# Fitting a nanobody to a DivIVA domain-containing protein

A tryptophan on a helix is the bulkiest residue at the site examined here, a surface of helices and loops on a DivIVA domain-containing protein from Saccharothrix. The binder is a nanobody (VHH). Every structure and outcome below is computed rather than measured, with effects on binding inferred from models of the complex.

Target sequence: MSFTSHAGKVRDPTLPHAHRVSALKSCVQLYHPLGFQETLEFLRTTAGRFERDENALLAALEVLEQSRAAWQAAVAEYAERRRAEKRAGSRVPREPNPYRPTRWYG

Starting nanobody: EVQLVESGGGTVQPGGSLRLSCEVSGTFSGLVVLGWDRQAPGKQRELVATITPRGFTKYADSVKGRFAISRDKDKNTVYLEMNNLKPEDTAVYYCDVFEFDVLEGTISRSWGQGTQVTVSS

Backbone model:
Amino acid sequence: MSFTSHAGKVRDPTLPHAHRVSALKSCVQLYHPLGFQETLEFLRTTAGRFERDENALLAALEVLEQSRAAWQAAVAEYAERRRAEKRAGSRVPREPNPYRPTRWYG
Amino acid sequence: EVQLVESGGGTVQPGGSLRLSCEVSGTFSGLVVLGWDRQAPGKQRELVATITPRGFTKYADSVKGRFAISRDKDKNTVYLEMNNLKPEDTAVYYCDVFEFDVLEGTISRSWGQGTQVTVSS
Repeated sequence: MSFTSHAGKVRDPTLPHAHRVSALKSCVQLYHPLGFQETLEFLRTTAGRFERDENALLAALEVLEQSRAAWQAAVAEYAERRRAEKRAGSRVPREPNPYRPTRWYG
Repeated sequence: EVQLVESGGGTVQPGGSLRLSCEVSGTFSGLVVLGWDRQAPGKQRELVATITPRGFTKYADSVKGRFAISRDKDKNTVYLEMNNLKPEDTAVYYCDVFEFDVLEGTISRSWGQGTQVTVSS
């Protein structure tokens, strides 16, 4: 199941809160820029106790999404640069891909 | 990258009010969340208020109902309004920016030089 699908469940007020929290944790499993536990703790620190508070839950998702969007933009920018290099005849990247972190699933 | 300059600190009586300002210059590389933290003498640094780009706010229990964080995107400025100040609020206050660092592949934190708030009778 995709990040976007899990994020939809986080936002779904018809689901029990515990199920929405599980969906947030699934989002973190798919994208954890600090590591799984450390990303959860960052969300608790910056957004609050999402296990009990709906506003904290939605804020935690927003924090996570802002970080993920920045990562996706960086990956897309690298991919566009590679296409331009390939069209110009370069089959070896001019720079290594700096946007492939080893601790995320993507 | 961004530069952060805090101002608005000072000395006030208990029950008084202050408004801190943080001028942000430069361009965010991947803004995640903005905040204010503080460090009192001999204490660990603590995050007292945060604001998301869409305006969701979170406060430490010790300041709820007394402090308000806000942002003026047009002036690229973050504020902390502090009311009903107490001696335990005495600290250096720092404006925080959390950004996704695309080169390191992680979230990084930046802050300014800080502004002193002193609450004494």

Residues are numbered sequentially along each chain, not by an antibody scheme. Every mutation is in the nanobody, and each variant is built from and compared with the best design so far.

Initially, the nanobody's CDR1 loop rests on the target's helices, CDR2 supplies hydrogen bonds, and CDR3 brings hydrophobic side chains against target residues including Phe42 and Trp71.

## Glycine 30 to valine

Predicted affinity is essentially unchanged, and glycine stays. In CDR1, Gly30 only grazes target Ala70, whereas valine packs against it. An added nonpolar contact does not necessarily improve a design.

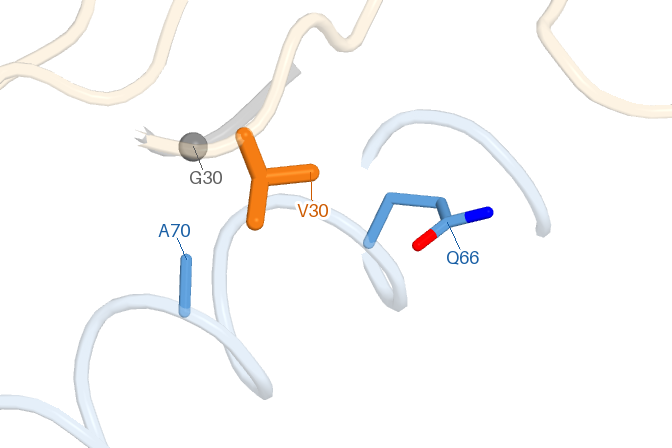
Glycine 30 to valine near target Gln66 and Ala70, with the old side chain gray, the new one orange and target residues blue. In every panel, a dashed line is a polar contact in that particular model; the text follows the consensus of the predictions, so the two can differ.

## Isoleucine 107 to valine

This mutation is predicted to destabilize the complex greatly, and no reliable binding pose emerges. Ile107 in CDR3 sits against a hydrophobic patch formed by target Pro33, Leu34 and Phe42. Valine is just one carbon smaller, which suggests that the patch needs isoleucine's particular reach and shape.

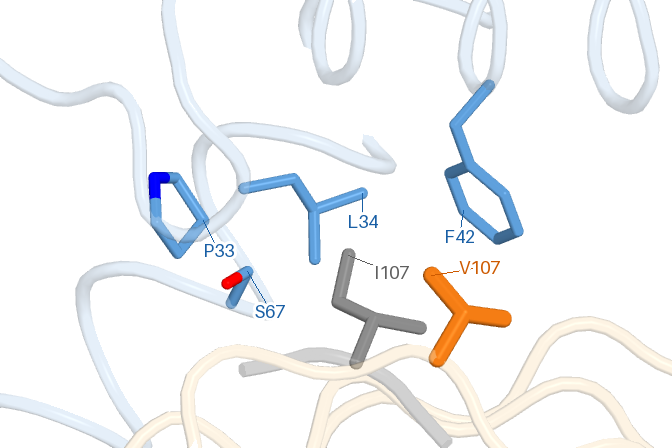
Isoleucine 107 to valine beside target Pro33, Leu34 and Phe42.

## Arginine 54 to aspartate, phenylalanine 100 to tryptophan, glycine 105 to aspartate, threonine 106 to asparagine

The variant ranks far lower, without a credible pose. Arg54 in CDR2 lies against target Glu62, which could repel an aspartate. In CDR3, Phe100 packs against target Trp71 and its neighbors, Gly105 skims the surface, and Thr106 hydrogen-bonds to the backbone of target Pro33. Any of these mutations could be responsible.

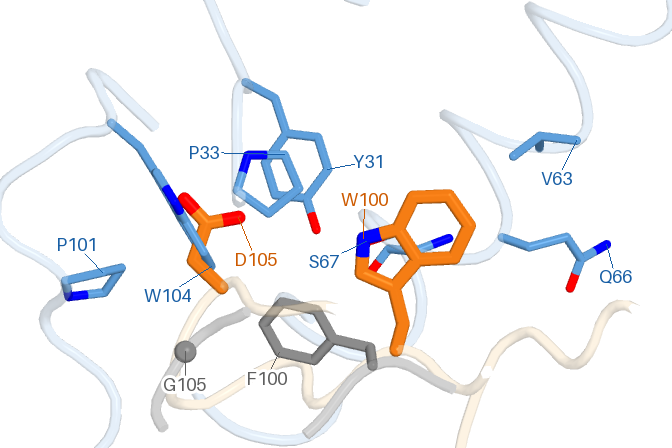
Phenylalanine 100 to tryptophan and glycine 105 to aspartate, overlaid on the earlier pose near target Tyr31, Pro33 and Trp104.

## Valine 33 to leucine, phenylalanine 56 to glutamate, lysine 58 to tyrosine, phenylalanine 100 to isoleucine

This is a much poorer predicted binder, and its placement is uncertain. The mutations disturb all three loops: Val33 on target Thr46, Phe56 on target Ala59, Lys58 at the backbone of target Thr45, and Phe100 on target Trp71. The new glutamate may also sit unfavorably near target Glu62.

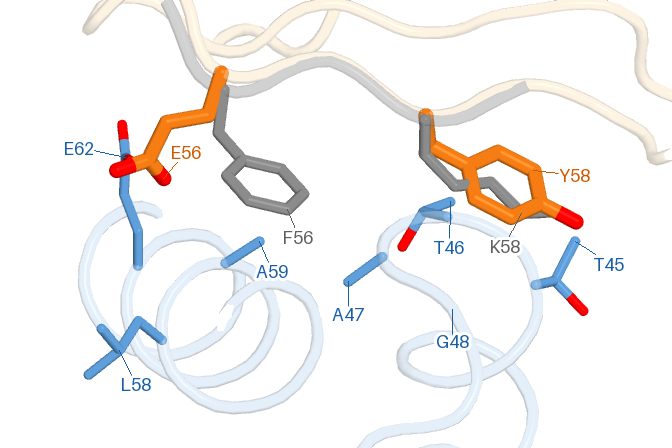
Lysine 58 to tyrosine and phenylalanine 56 to glutamate, overlaid on the earlier pose near target Thr45, Ala59 and Glu62.

## Valine 33 to tryptophan

Predicted affinity decreases sharply, and the model finds no dependable pose. Val33 in CDR1 packs against target Thr46. A space that suits a small branched side chain probably cannot accommodate an indole ring.

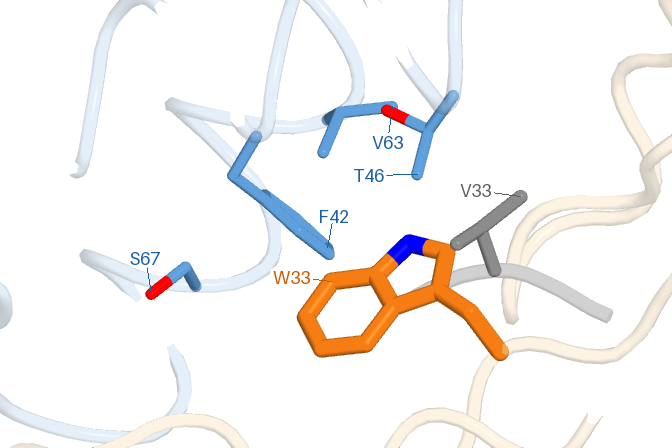
Valine 33 to tryptophan among target Phe42, Thr46 and Val63.

## Lysine 58 to serine

Serine is predicted to stabilize the complex, making this the best design so far. Lys58 in CDR2 lies across target Ala47 and Gly48 and hydrogen-bonds to the backbone of target Thr45. Serine instead packs on Ala47 and bonds to its backbone. The nanobody's Val33, Leu47 and Phe56 also gain contacts, so a short polar residue may let the surfaces settle closer together.

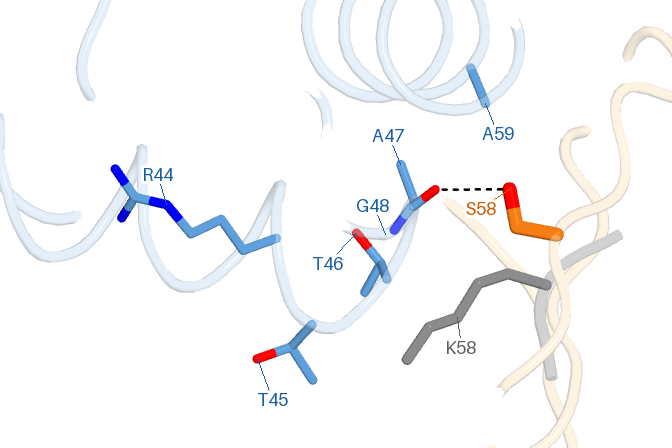
Lysine 58 to serine beside target Thr45, Ala47 and Gly48.

## Valine 32 to glycine, proline 53 to arginine, phenylalanine 56 to isoleucine, phenylalanine 98 to tyrosine

The combination ranks much lower. Glycine in CDR1 gives up valine's packing on target Val63 and Ser67, and Ile56 loses phenylalanine's contact with target Glu62. Arg53 still meets target Gln66, and Tyr98 still meets target Phe42 and Thr46. A new salt bridge from nanobody Lys64 to target Asp53 evidently fails to offset the changes.

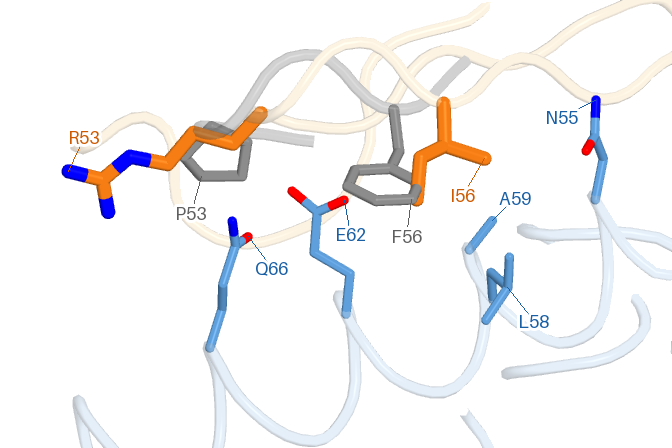
Phenylalanine 56 to isoleucine and proline 53 to arginine near target Ala59, Glu62 and Gln66.

## Valine 32 to leucine, serine 58 to asparagine, phenylalanine 98 to tryptophan, glutamate 104 to leucine

Predicted affinity increases, and all four mutations are carried forward. Leu32 trades target Val63 for Gln66 while keeping Ser67. In CDR3, Trp98 offers a broader ring to the same target Phe42 and Thr46, and Leu104 brushes target Pro98, where glutamate had no steady partner. Asn58 stays on target Ala47 without serine's hydrogen bond, while nanobody Val102 gains a backbone hydrogen bond to target Tyr99. Better nonpolar packing is a plausible cause, but no single mutation can be credited.

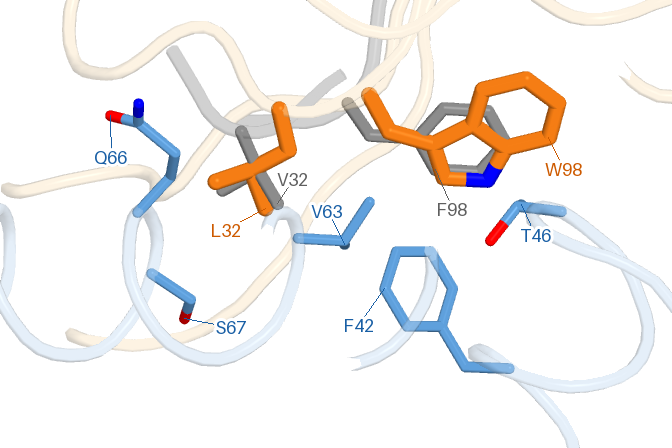
Valine 32 to leucine and phenylalanine 98 to tryptophan near target Phe42, Thr46, Gln66 and Ser67.

## Phenylalanine 56 to serine, valine 102 to serine, leucine 103 to arginine

This variant is a better predicted binder and becomes the best design so far. Ser56 gives up phenylalanine's packing on target Leu58 and Ala59. Ser102 loses valine's contact with target Ala74 but retains the backbone bond to target Tyr99, and Arg103, like leucine, only skims that target loop. The contacts do not explain the gain, though polar side chains may suit these lightly engaged positions.

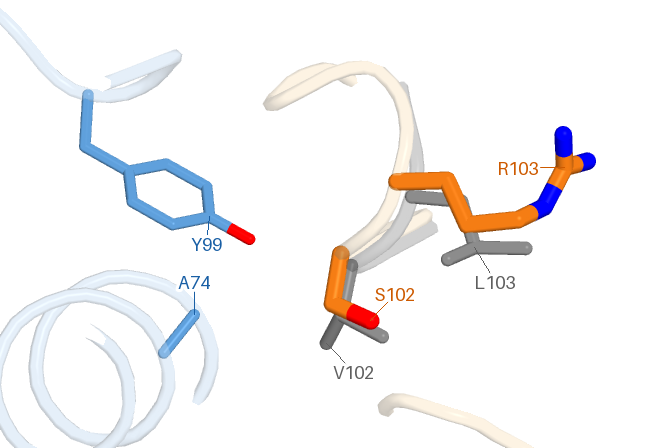
Valine 102 to serine and leucine 103 to arginine near target Ala74 and Tyr99.

## Valine 33 to asparagine, threonine 50 to glutamine, proline 53 to glutamine, isoleucine 107 to leucine

These mutations are predicted to destabilize the complex severely, leaving no trustworthy pose. Asparagine puts an amide where Val33 packs on target Thr46 and Val63. Glutamine may be too long to reproduce Thr50's bond to the backbone of target Thr46, while Pro53 has little contact to lose. Leucine changes the branching presented to the target's hydrophobic patch. The individual costs are unknown.

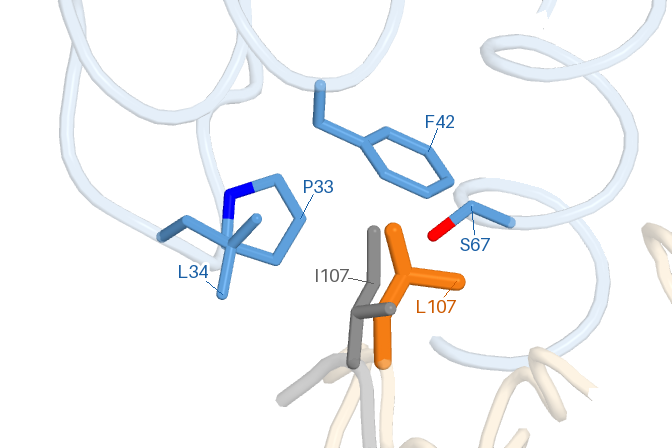
Isoleucine 107 to leucine, overlaid on the earlier pose beside target Pro33, Leu34 and Phe42.

## Threonine 52 to glycine, serine 56 to histidine, phenylalanine 100 to leucine, serine 102 to arginine

The variant ranks lower. Glycine removes Thr52's hydrogen bond to target Glu62, and Leu100 meets target Ala70 and Trp71 without an aromatic ring. His56 gains packing on target Asn55 and Ala59, and Arg102 exchanges the backbone bond to target Tyr99 for a salt bridge with target Glu77. The additions apparently do not repay the losses.

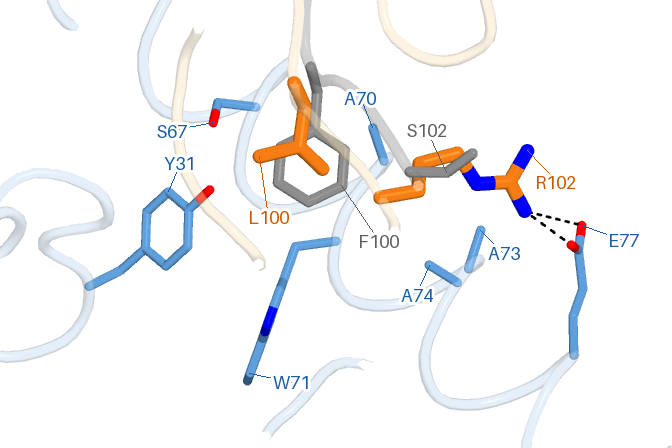
Phenylalanine 100 to leucine and serine 102 to arginine near target Ala70, Trp71 and Glu77.

## Glycine 30 to threonine, asparagine 58 to leucine, tryptophan 98 to leucine, phenylalanine 100 to methionine

Predicted affinity decreases greatly, and the nanobody shifts on the target. Met100 leaves target Ala70 and Trp71 for the patch around Leu34 and Phe42. Leu98 loses target Thr46, Leu58 moves from target Ala47 to Gly48, and Thr30 finds no steady partner. The two aromatic rings may help hold the pose, although this variant does not isolate them.

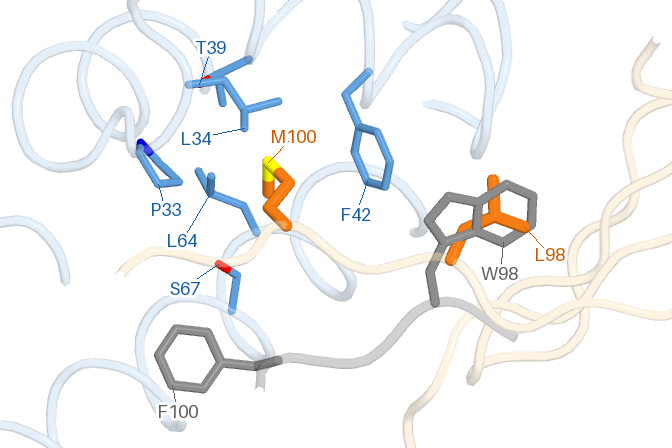
Phenylalanine 100 to methionine and tryptophan 98 to leucine near target Pro33, Leu34 and Phe42, with the old binder overlaid on the new pose.

## Threonine 52 to valine, proline 53 to alanine, serine 102 to alanine

The ranking hardly moves, so the mutations are not kept. Val52 replaces the hydrogen bond to target Glu62 with packing on target Val63, suggesting that this bond is replaceable. Ala53, like proline, makes only glancing contact. Ala102 preserves the bond to target Tyr99, which uses the nanobody's backbone and needs no hydroxyl.

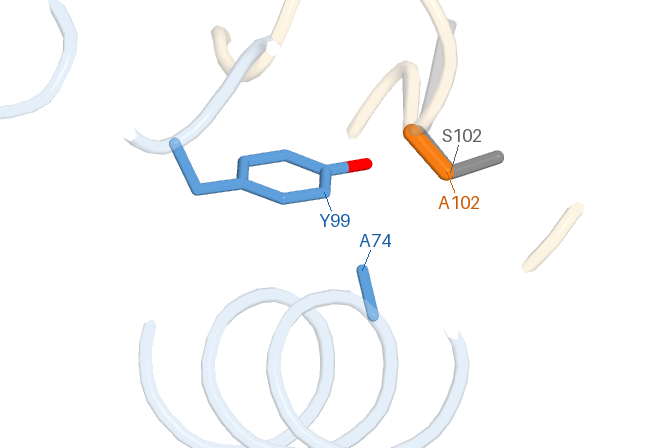
Serine 102 to alanine near target Ala74 and Tyr99.

## Valine 33 to isoleucine, tryptophan 98 to phenylalanine, serine 102 to glycine

This is a far poorer predicted binder, with a shifted pose. Ile33 additionally reaches target Phe42, and Phe98 additionally reaches target Thr45. However, Gly102 loses the bond to target Tyr99, and nanobody Leu32 and Phe100 slip from target Ser67 and Ala70, respectively. Extra bulk at 33 or flexibility at 102 could contribute.

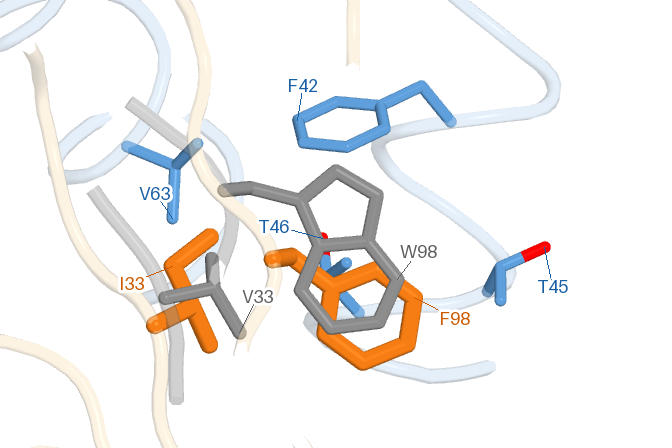
Valine 33 to isoleucine and tryptophan 98 to phenylalanine near target Phe42, Thr46 and Val63.

## Glycine 105 to leucine

Predicted affinity stays about level, and glycine is retained. Leucine packs on target Pro98 and Tyr99, where glycine scarcely makes contact. Meanwhile, nanobody Ser102 and Thr106 lose their hydrogen bonds to the target, so the gain and losses may cancel.

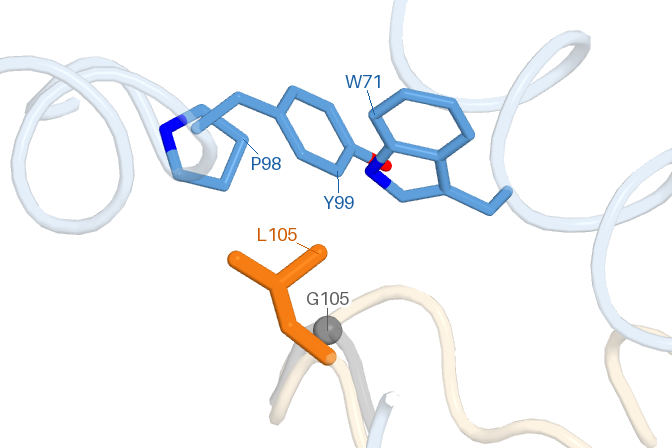
Glycine 105 to leucine near target Trp71, Pro98 and Tyr99.

## Serine 29 to aspartate, valine 33 to arginine, threonine 52 to serine, threonine 106 to asparagine

The variant ranks far lower and cannot be placed reliably. Ser29 in CDR1 has no steady contact, while both threonines make hydrogen bonds that their replacements might not preserve. A long, charged arginine in valine's place against target Thr46 and Val63 is a likely problem, consistent with the tryptophan result.

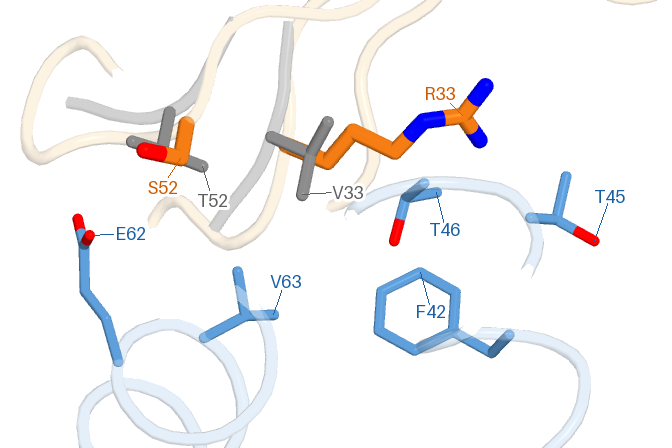
Valine 33 to arginine and threonine 52 to serine, overlaid on the earlier pose near target Thr46, Glu62 and Val63.

## Aspartate 101 to serine

This mutation is predicted to be roughly neutral and is not adopted. Neither side chain makes steady contact with the target, so the charge at this CDR3 position appears to matter little.

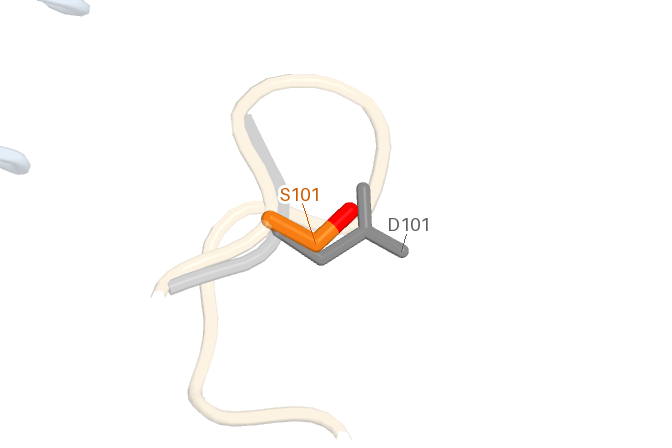
Aspartate 101 to serine, with no target residue close enough to be drawn.

## Leucine 32 to isoleucine, serine 56 to glycine, asparagine 58 to isoleucine, phenylalanine 100 to tryptophan

Predicted affinity decreases steeply, with no convincing pose. Ile32 alters the shape presented to target Gln66 and Ser67, Gly56 may loosen CDR2, and Ile58 puts a nonpolar residue beside target Ala47. Tryptophan may be too large for phenylalanine's place against target Ala70 and Trp71, but it is not tested alone.

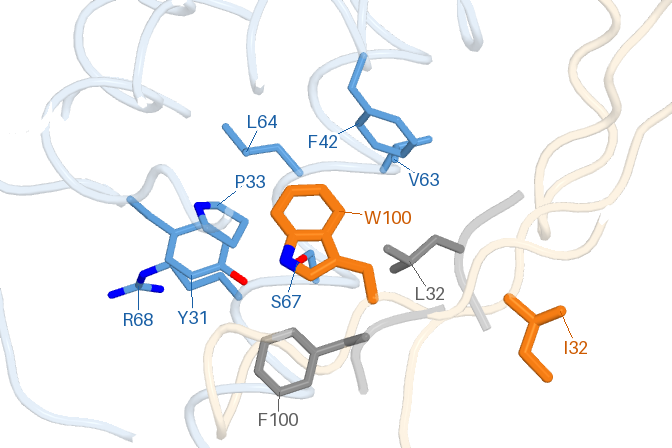
Phenylalanine 100 to tryptophan and leucine 32 to isoleucine, overlaid on the earlier pose near target Pro33, Val63 and Ser67.

## Threonine 52 to tyrosine, arginine 54 to lysine, phenylalanine 100 to histidine, serine 102 to threonine

The variant is a much poorer predicted binder, and its pose is unresolved. Tyrosine could crowd the place where Thr52 meets target Glu62, and histidine brings a more polar ring to target Trp71. Lys54 keeps arginine's charge, and Thr102 only adds a methyl group, but neither can be assumed harmless.

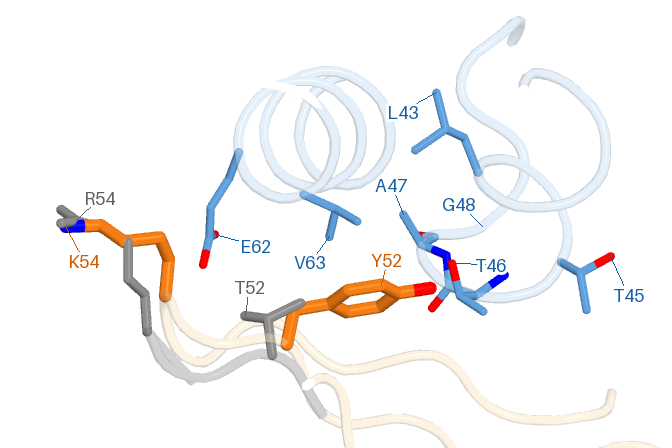
Arginine 54 to lysine and threonine 52 to tyrosine, overlaid on the earlier pose near target Thr46, Glu62 and Val63.

## The resulting design

The best design overall is the variant that introduces Ser56, Ser102 and Arg103, inheriting Leu32, Asn58, Trp98 and Leu104. It ranks far higher than the starting nanobody, and its interface is modelled with confidence.

Final nanobody: EVQLVESGGGTVQPGGSLRLSCEVSGTFSGLLVLGWDRQAPGKQRELVATITPRGSTNYADSVKGRFAISRDKDKNTVYLEMNNLKPEDTAVYYCDVWEFDSRLGTISRSWGQGTQVTVSS

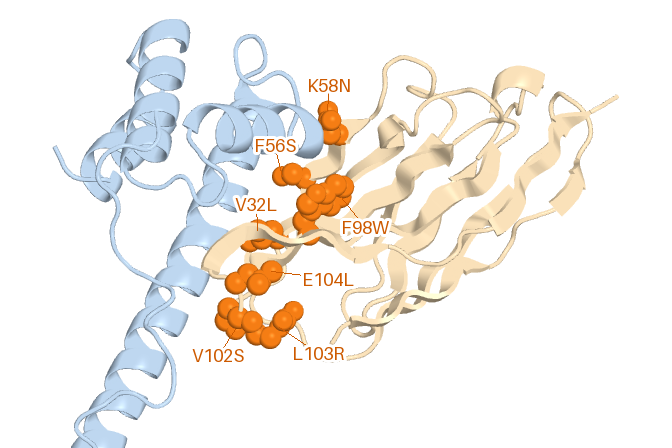
The final complex, with the target pale blue, the nanobody pale orange and side chains that differ from the start as orange spheres.

## What this target wants from a binder

The predictions favor a closely fitted hydrophobic center. The clearest preferences are nanobody Ile107 against target Pro33, Leu34 and Phe42, and Val33 against target Thr46 and Val63. From combined mutations, they also favor Trp98 on target Phe42, Phe100 on target Ala70 and Trp71, and Leu32 on target Gln66 and Ser67. Every variant replacing Val33, Phe100 or Ile107 ranks lower.

Polar contacts surround this center. Nanobody Thr50 and Thr106 bond to the target backbone, Arg54 and Thr52 engage target Glu62, and framework Asp61 forms a salt bridge with target Arg49. The predictions favor a short polar residue at nanobody position 58 and accept small ones at 56 and 102, while positions 30, 101 and 105 show some tolerance.

They argue against enlarging Val33, shortening Ile107 and, less certainly, removing the aromatic rings at 98 and 100. New packing or a new salt bridge at the edge is not in itself enough to raise predicted affinity.